User: Here is a DUF951 domain-containing protein from a Chloroflexota bacterium, with an antibody Fv designed against it.

Target: MAVEFHLGERLTLRKPHPCGGVEWRVERLGADVGIRCLTCGHYLLTPRRKLERAAKSHLPPASVEGAS

Starting design: VH: QVHLVQSGSELKKPGASVKVSCKASGYPFTKLIIKWVRQAPGQGLEWMGWILADSGRSAYAQGFTGRFVFSLDTSVDTAFLEISSLKTEDTGIYYCATQKLPDVVDVDDDEGEIEVWGRGTLVTVSS VL: QSVLTQPPSASGTPGQSVNISCSGSSSNIGLRPVYWYQQLPGTAPKLLIYRDDFRRSGVPDRFSGSKSDTSASLAISGLRSEDEADYYCATSDTSSPVMLFGGGTKLTVL

The predicted pose of the binder on its target:
């Protein structure tokens, strides 16, 4: 099943970044997806299929439409 | 294969400064994270923090946010740790370690999880 | 405040098995990968185990890592005299951008 990515979405990856961080934010969409490590700020573009396999879980963007 | 060479032992007096170097080879320097670790005599290991060689972004553990500064010289593939206003309790071995920063995420590639260590630099601070 | 607690020492005889524990919390071991390092006397630390239970290339399979809840363990079976070293667990904590070490365990092989 294909997994959709959304701008601002936070991802936890199966492998930690070398800085020790595990959480990333989706900052660009396309054939390659741009993600930024939330611990050290390192940015990379990775093929969507590789990201789908690497993602452990998805968190929604920090919501401005939060439940009231 | 990444290789790290650290500068030689230092003997300093309290109040002086020291700059320890960590020269990397065998991989593009700007694709590395450089990490620093302290070990006081007879004590355990302490992560001091890290610096990204592509941007110079860095982070310091609590206790290392004052007199300790990480820096880079990308023209000679070298990271530095500078300690100012040296105290006798700064005496110890200072290690650098590194990992490769990924260009892409890949669950089948563990190369970026390989951590390489320098041999350490002894800094002795005594009056 | 984040702390990884290890026993200060452990011992065994050649051929025995030993476990070295590492106790943490839900903000570190409970959420983040655990690493194990070996430091032989007079040398730099060496990574043995990464991401909880993966052995680094060249590390004998008698070394194994595990974790459950907020604790991790390094098991060493078939102890040899060359296993006599200091062992450190490490992980990150949600409160810090920098990893932390446990206090270390001195393993003596009698």
């Amino acid at each position: 099943m294909a997994v959709e990515f959304h701008l601002g979405e936070r991802l936890t990856l199966r492998k930690p970044h070398p800085c020790g961080g595990v959480e990333w934010r989706v900052e660009r969409l396309g054939a390659d997806v741009g993600i930024r490590c939330l611990t050290c700020g390192h940015y990379l573009l990775t093929p969507r299929r590789k990201l789908e396999r690497a993602a452990k879980s998805h968190l929604p963007p920090a919501s401005v439409e939060g439940a009231s | 294969q990444v290789h790290l060479v650290q500068s030689g032992s230092e003997l300093k007096k309290p109040g002086a400064s020291v700059k320890v170097s960590c020269k990397a080879s065998g991989y593009p320097f700007t694709k590395l994270i450089i990490k620093w670790v302290r070990q006081a005599p007879g004590q355990g290991l302490e992560w001091m923090g890290w610096i990204l060689a592509d941007s110079g972004r860095s982070a310091y553990a609590q206790g290392f946010t004052g007199r300790f500064v990480f820096s880079l010289d990308t023209s000679v593939d070298t990271a530095f740790l500078e300690i100012s206003s040296l105290k006798t309790e700064d005496t110890g071995i200072y290690y650098c370690a590194t990992q490769k920063l990924p260009d892409v995420v890949d669950v089948d590639d563990d190369e970026g999880e390989i951590e390489v260590w320098g041999r350490g630099t002894l800094v002795t601070v005594s009056s | 405040q984040s702390v990884l607690t290890q026993p200060p020492s452990a011992s065994g005889t050649p051929g025995q098995s030993v476990n070295i524990s590492c106790s943490g919390s839900s903000s570190n071991i409970g959420l983040r990968p655990v690493y194990w390092y070996q430091q032989l006397p007079g040398t730099a630390p060496k990574l043995l185990i990464y991401r909880d239970d993966f052995r680094r290339s060249g590390v004998p399979d008698r070394f194994s890592g595990s974790k459950s809840d907020t604790s991790a363990s390094l098991a060493i079976s078939g102890l040899r005299s060359e296993d006599e070293a200091d062992y450190y667990c490490a992980t990150s904590d949600t409160s810090s951008p920098v990893m932390l070490f446990g206090g270390g365990t001195k393993l003596t092989v009698l």

How does the antibody sit?

Expert: Its long, acidic CDR-H3 covers target L44 and T46 and forms salt bridges with target K15, K50 and R53. Other CDRs gather around the target loops carrying P16, P18, C19 and C40. Numbering is sequential along each chain. All structures and binding effects here, however plausible, are computed rather than measured.

User: What does heavy-chain D103Q + light-chain P33Y do?

Expert: This step is predicted to weaken binding, so the starting design remains the parent, the design each step builds on. In CDR-L1, Y33 keeps the contact with target P16 and hydrogen-bonds to target R14's backbone. Heavy-chain position 103 stays peripheral, while heavy-chain L101 loses target P18.

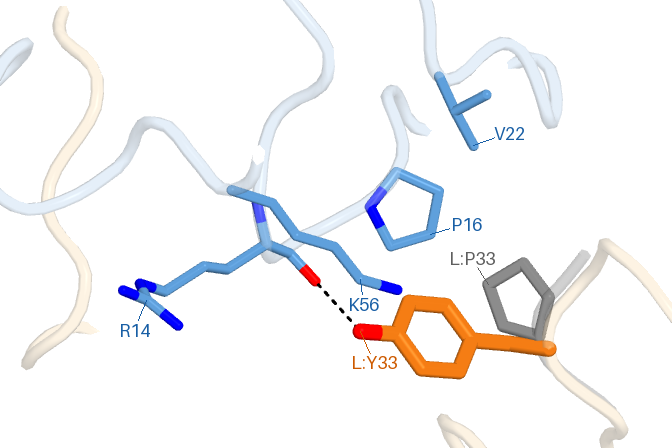
Light-chain P33Y near target R14 and P16, with the old side chain gray, the new orange and target residues blue. Each close-up shows one of several predicted models, with close polar atoms joined by dashes; the text follows the consensus of the predictions, so the two can differ.

User: And heavy-chain Q99M + light-chain R51W?

Expert: The pair is predicted to impair binding. Tryptophan removes a positive CDR-L2 charge near target K15 and packs more widely, and methionine still meets target P18. However, heavy-chain V107 loses its backbone hydrogen bond to K15, and heavy-chain W50 leaves target C19, possibly outweighing those gains.

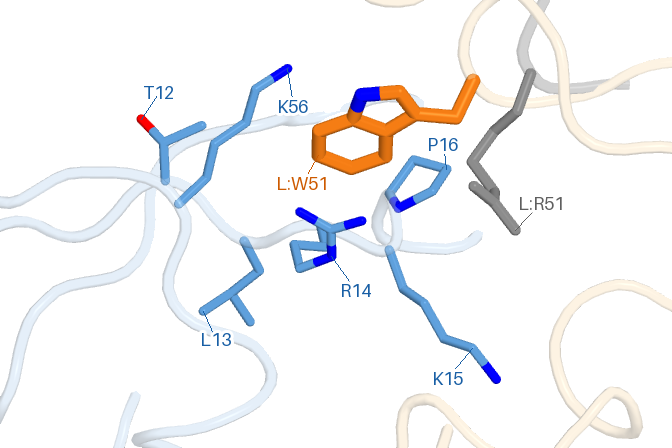
Light-chain R51W near target R14, K15, P16 and K56.

User: What about heavy-chain D103M + V107W?

Expert: These CDR-H3 mutations are predicted to diminish binding sharply. Valine rests against R53 and A54 on the target helix, whereas tryptophan lies against target K15, perhaps too bulky for the original spot. Methionine, like the aspartate it replaces, only grazes the target.

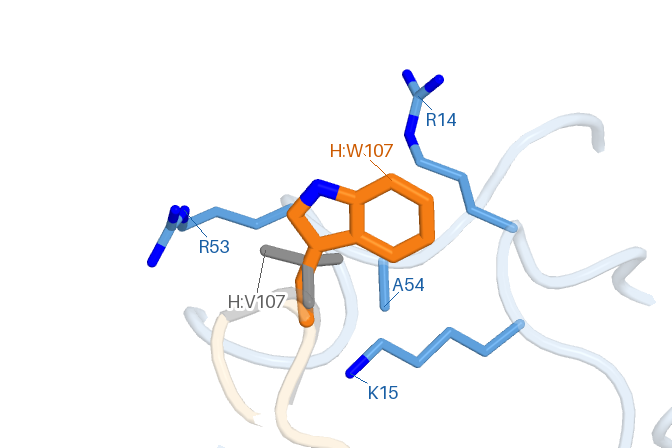
Heavy-chain V107W near target K15, R53 and A54.

User: Heavy-chain V107P + E113D?

Expert: Binding is predicted to weaken. Proline keeps the helix contacts but has no backbone NH, and the hydrogen bond to target K15 disappears. Heavy-chain D110 also loses its salt bridge to that lysine, while heavy-chain position 113 remains marginal.

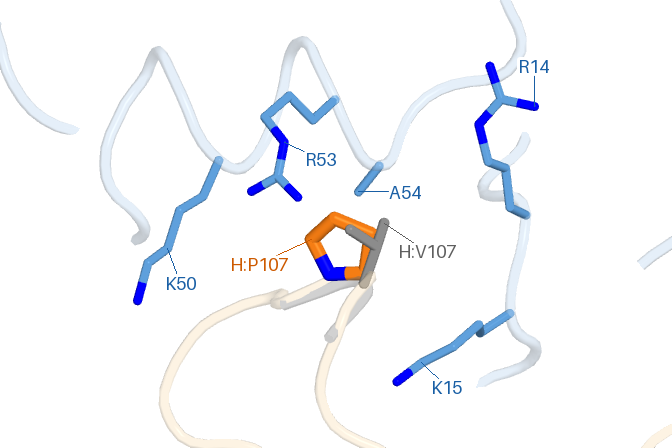
Heavy-chain V107P near target K15, R53 and A54.

User: How does heavy-chain D106E + light-chain S92G fare?

Expert: It is predicted to impair binding. The longer acid switches its salt bridge from target K50 to K15 and gives up its backbone hydrogen bond. In CDR-L3, glycine lacks the hydroxyl that bonds to target G20's backbone. Either loss could matter.

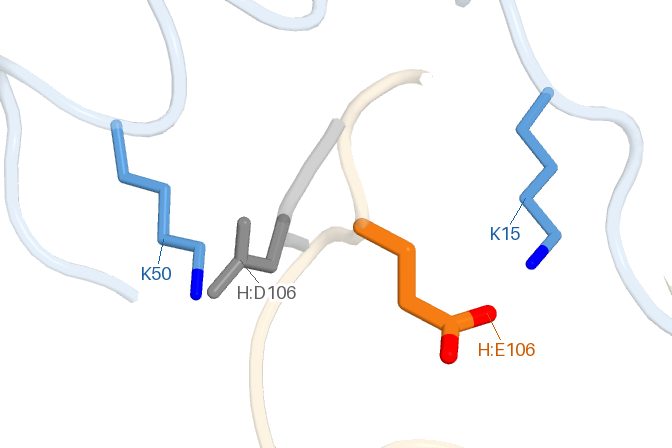
Heavy-chain D106E with target K15 and K50.

User: And heavy-chain P102M + V104S?

Expert: This step is predicted to diminish binding. Methionine reaches target K15 and W24 but leaves P18, and serine trades packing against target T46 and P47 for a backbone bond to K15. The loop also loses its hydrogen bond to T46 and salt bridge to target K50, suggesting a poorer overall fit.

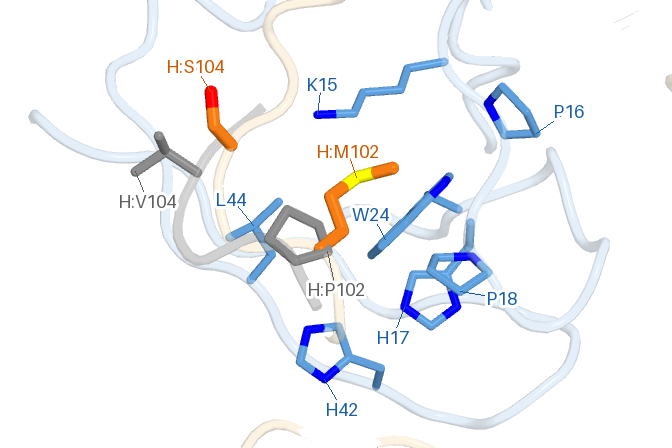
Heavy-chain P102M + V104S near target K15, P18, W24 and L44.

User: What happens with heavy-chain D108Q + D109E?

Expert: Binding is predicted to weaken greatly. Neutral glutamine gives up the salt bridge to target R53, though its backbone bonds to target K15, which the new glutamate scarcely reaches. Heavy-chain D106 also loses its bridge to target K50, so charge pairing along this helix probably matters.

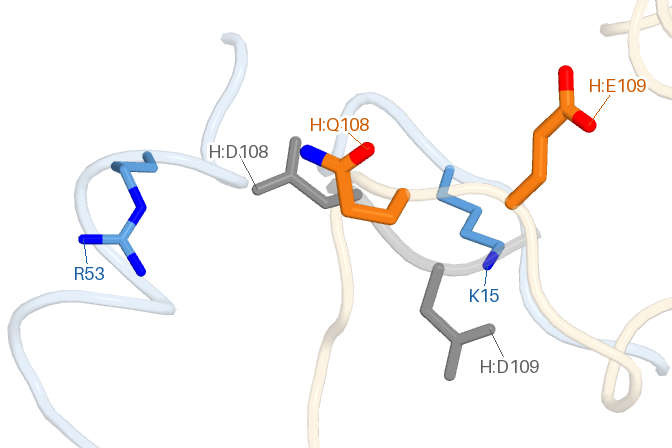
Heavy-chain D108Q + D109E with target K15 and R53.

User: Heavy-chain R57Q + Q99F?

Expert: Together they are predicted to impair binding severely. In the parent, CDR-H2 R57 hydrogen-bonds to target C40's backbone, and CDR-H3 Q99 lies against target P18. The mutant cannot be placed reliably, so its contacts are unknown.

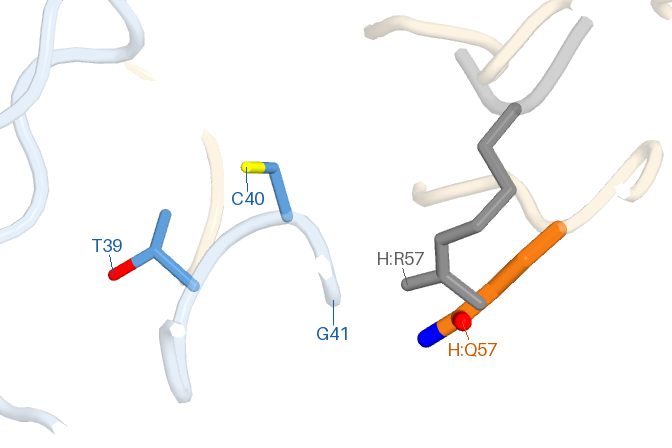
Heavy-chain R57Q with target T39, C40 and G41.

User: What about heavy-chain W50F + L101S?

Expert: This is predicted to diminish binding greatly. The parent's tryptophan covers target C19 and C40, and its leucine meets target P18 and H42. Shrinking both may remove hydrophobic packing, but there is no dependable structure to confirm that.

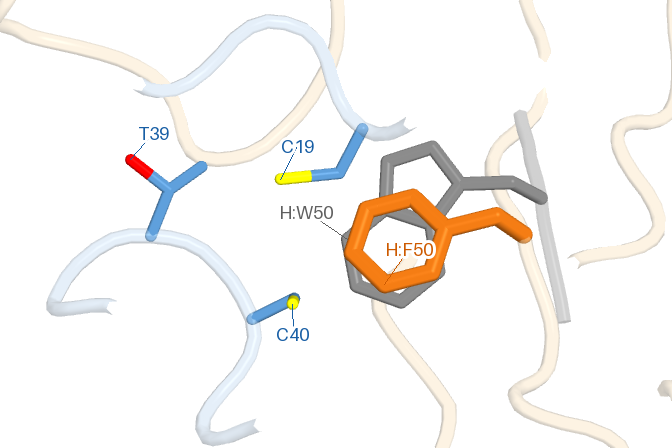
Heavy-chain W50F with target C19, T39 and C40.

User: And heavy-chain Q99M + light-chain R32L?

Expert: Predicted binding is about unchanged, and the parent stays. Methionine preserves the contact with target P18, and leucine the one with target V22. CDR-H3 loses polar contacts with target H42 and K15, so the contacts don't fully explain this tolerance.

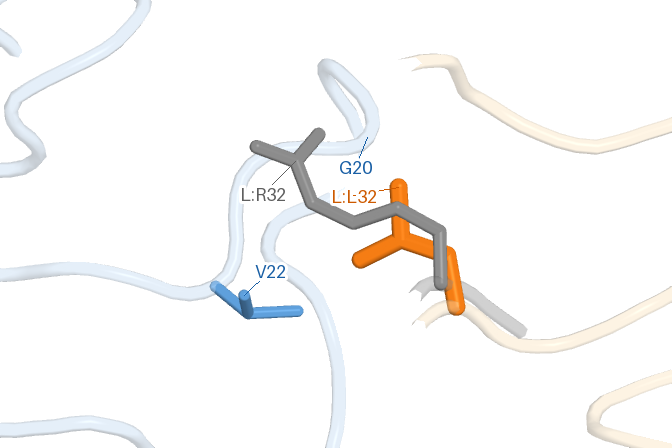
Light-chain R32L near target G20 and V22.

User: Heavy-chain D109Y + light-chain R51K?

Expert: The combination is predicted to weaken binding severely. The parent's aspartate bonds to target K15 through its backbone, and its arginine lies against target K15 and P16. Tyrosine removes a negative charge near this basic patch while lysine retains a positive one. That may be unfavorable, though the mutant's placement is too uncertain to tell.

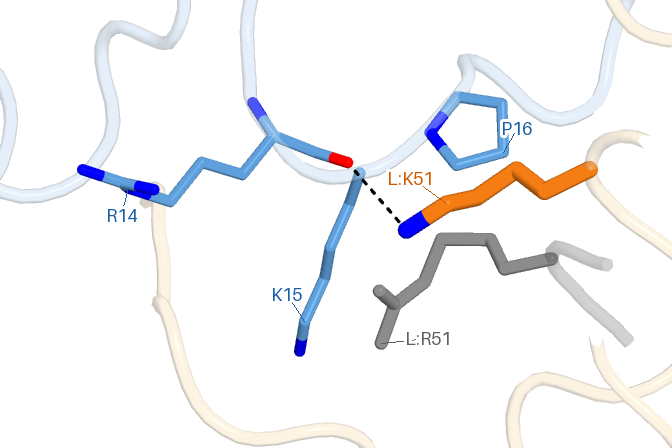
Light-chain R51K with target R14, K15 and P16.

User: How about heavy-chain L52I + D110E?

Expert: This step is predicted to strengthen binding, and both mutations enter the parent. Isoleucine still meets target C40, while glutamate drops the salt bridge to target K15. Nearby in CDR-H2, W50 gains a hydrogen bond to target C19's backbone and R57 settles against C40. Better seating of that loop may explain the gain, but neither mutation is tested alone.

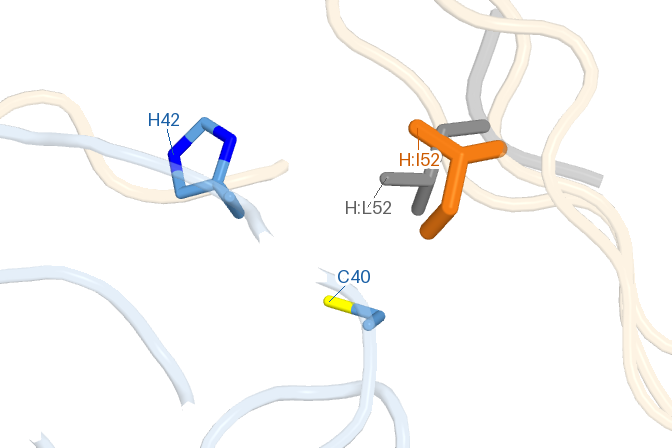
Heavy-chain L52I near target C40 and H42.

User: On that parent, what does heavy-chain R57H + D106V do?

Expert: It is predicted to impair binding greatly. Valine cannot reproduce aspartate's salt bridge to target K50, and the shorter histidine may miss arginine's contact with target C40. With no trustworthy model of the complex, this explanation is tentative.

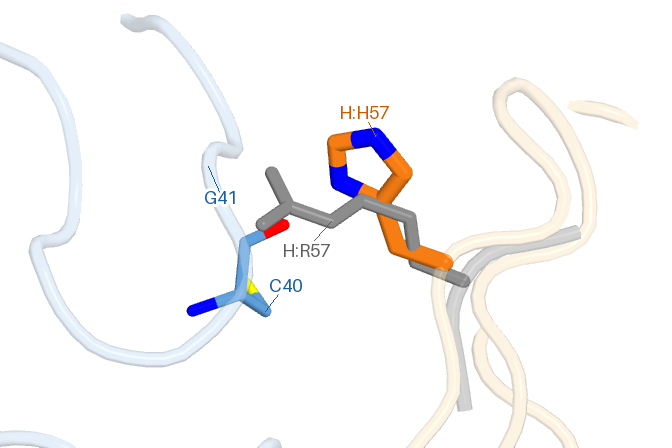
Heavy-chain R57H with target C40 and G41.

User: Heavy-chain E113R + light-chain Y35S?

Expert: These mutations are predicted to diminish binding steeply. In this parent, the glutamate forms a salt bridge with target K15, and the tyrosine brushes target P16. Reversing the charge could repel the lysine, although the mutant has no reliable placement.

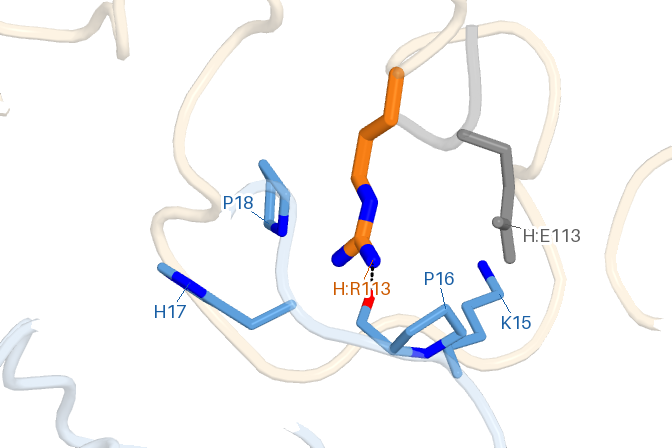
Heavy-chain E113R with target K15 and P16.

User: And heavy-chain P102W + E113D?

Expert: Binding is predicted to weaken greatly. Proline fits against target H17, P18 and L44, with a backbone bond to target H42, whereas tryptophan retains only L44. The shorter acid also loses the bridge to target K15, so both mutations may contribute.

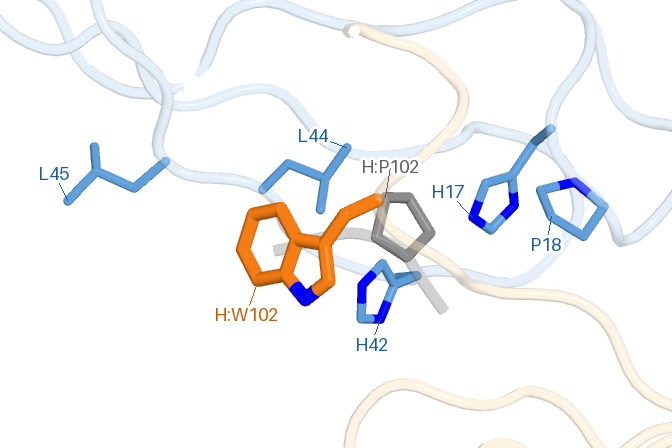
Heavy-chain P102W near target H17, P18, H42 and L44.

User: What about light-chain R32V + P33F?

Expert: This CDR-L1 pair is predicted to boost binding and is carried forward. Valine touches target P16 as well as V22 and removes a positive charge. Phenylalanine leaves proline's contact with P16 for target R14 and K15, and its backbone hydrogen-bonds to R14's backbone. The earlier light-chain P33Y also reaches R14 yet fares worse with a different partner and parent, so the ring alone cannot take the credit.

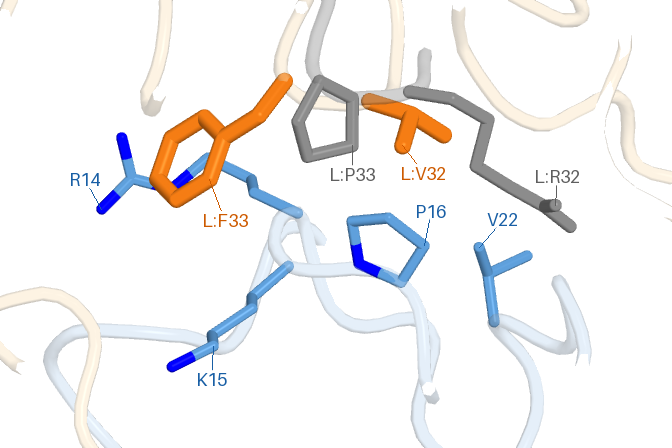
Light-chain R32V + P33F near target R14, K15, P16 and V22, with the old binder overlaid on the new pose.

User: Which design is best overall?

Expert: The one with heavy-chain L52I + D110E and light-chain R32V + P33F. These mutations are predicted to improve binding over the start, with moderate confidence in the modelled interface.

Final design: VH: QVHLVQSGSELKKPGASVKVSCKASGYPFTKLIIKWVRQAPGQGLEWMGWIIADSGRSAYAQGFTGRFVFSLDTSVDTAFLEISSLKTEDTGIYYCATQKLPDVVDVDDEEGEIEVWGRGTLVTVSS VL: QSVLTQPPSASGTPGQSVNISCSGSSSNIGLVFVYWYQQLPGTAPKLLIYRDDFRRSGVPDRFSGSKSDTSASLAISGLRSEDEADYYCATSDTSSPVMLFGGGTKLTVL

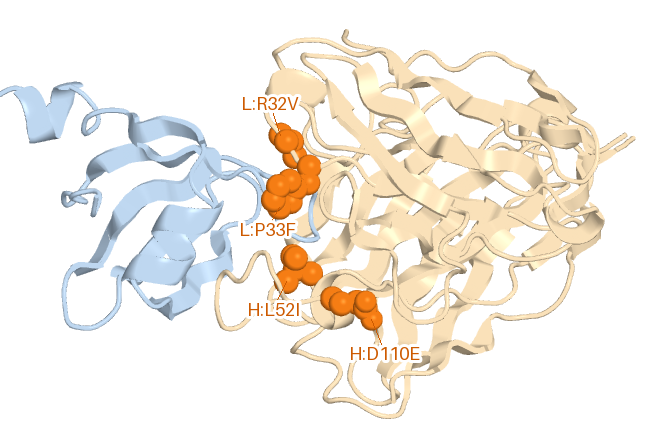
The final complex, with the target pale blue, the binder pale orange and side chains differing from the start as orange spheres.

User: What does this target want from a binder?

Expert: The predictions favor an acidic CDR-H3 with compact hydrophobic residues. Heavy-chain D106, D108 and E113 pair with target K50, R53 and K15, respectively. Heavy-chain P102, V104, V105 and V107 fit the surface spanning target P18, L44, T46 and A54.

Around that core, they favor heavy-chain W50, I52 and R57 over the target's C19 and C40 patch, and a small hydrophobic residue beside an aromatic one at light-chain positions 32 and 33, facing target R14, K15, P16 and V22.

They disfavor tryptophan at heavy-chain 102 or 107, shrinking heavy-chain W50 and L101 together, and neutralizing, reversing or resizing the acids at heavy-chain 106, 108 and 113. Because every step pairs mutations, these single-position preferences remain inferences.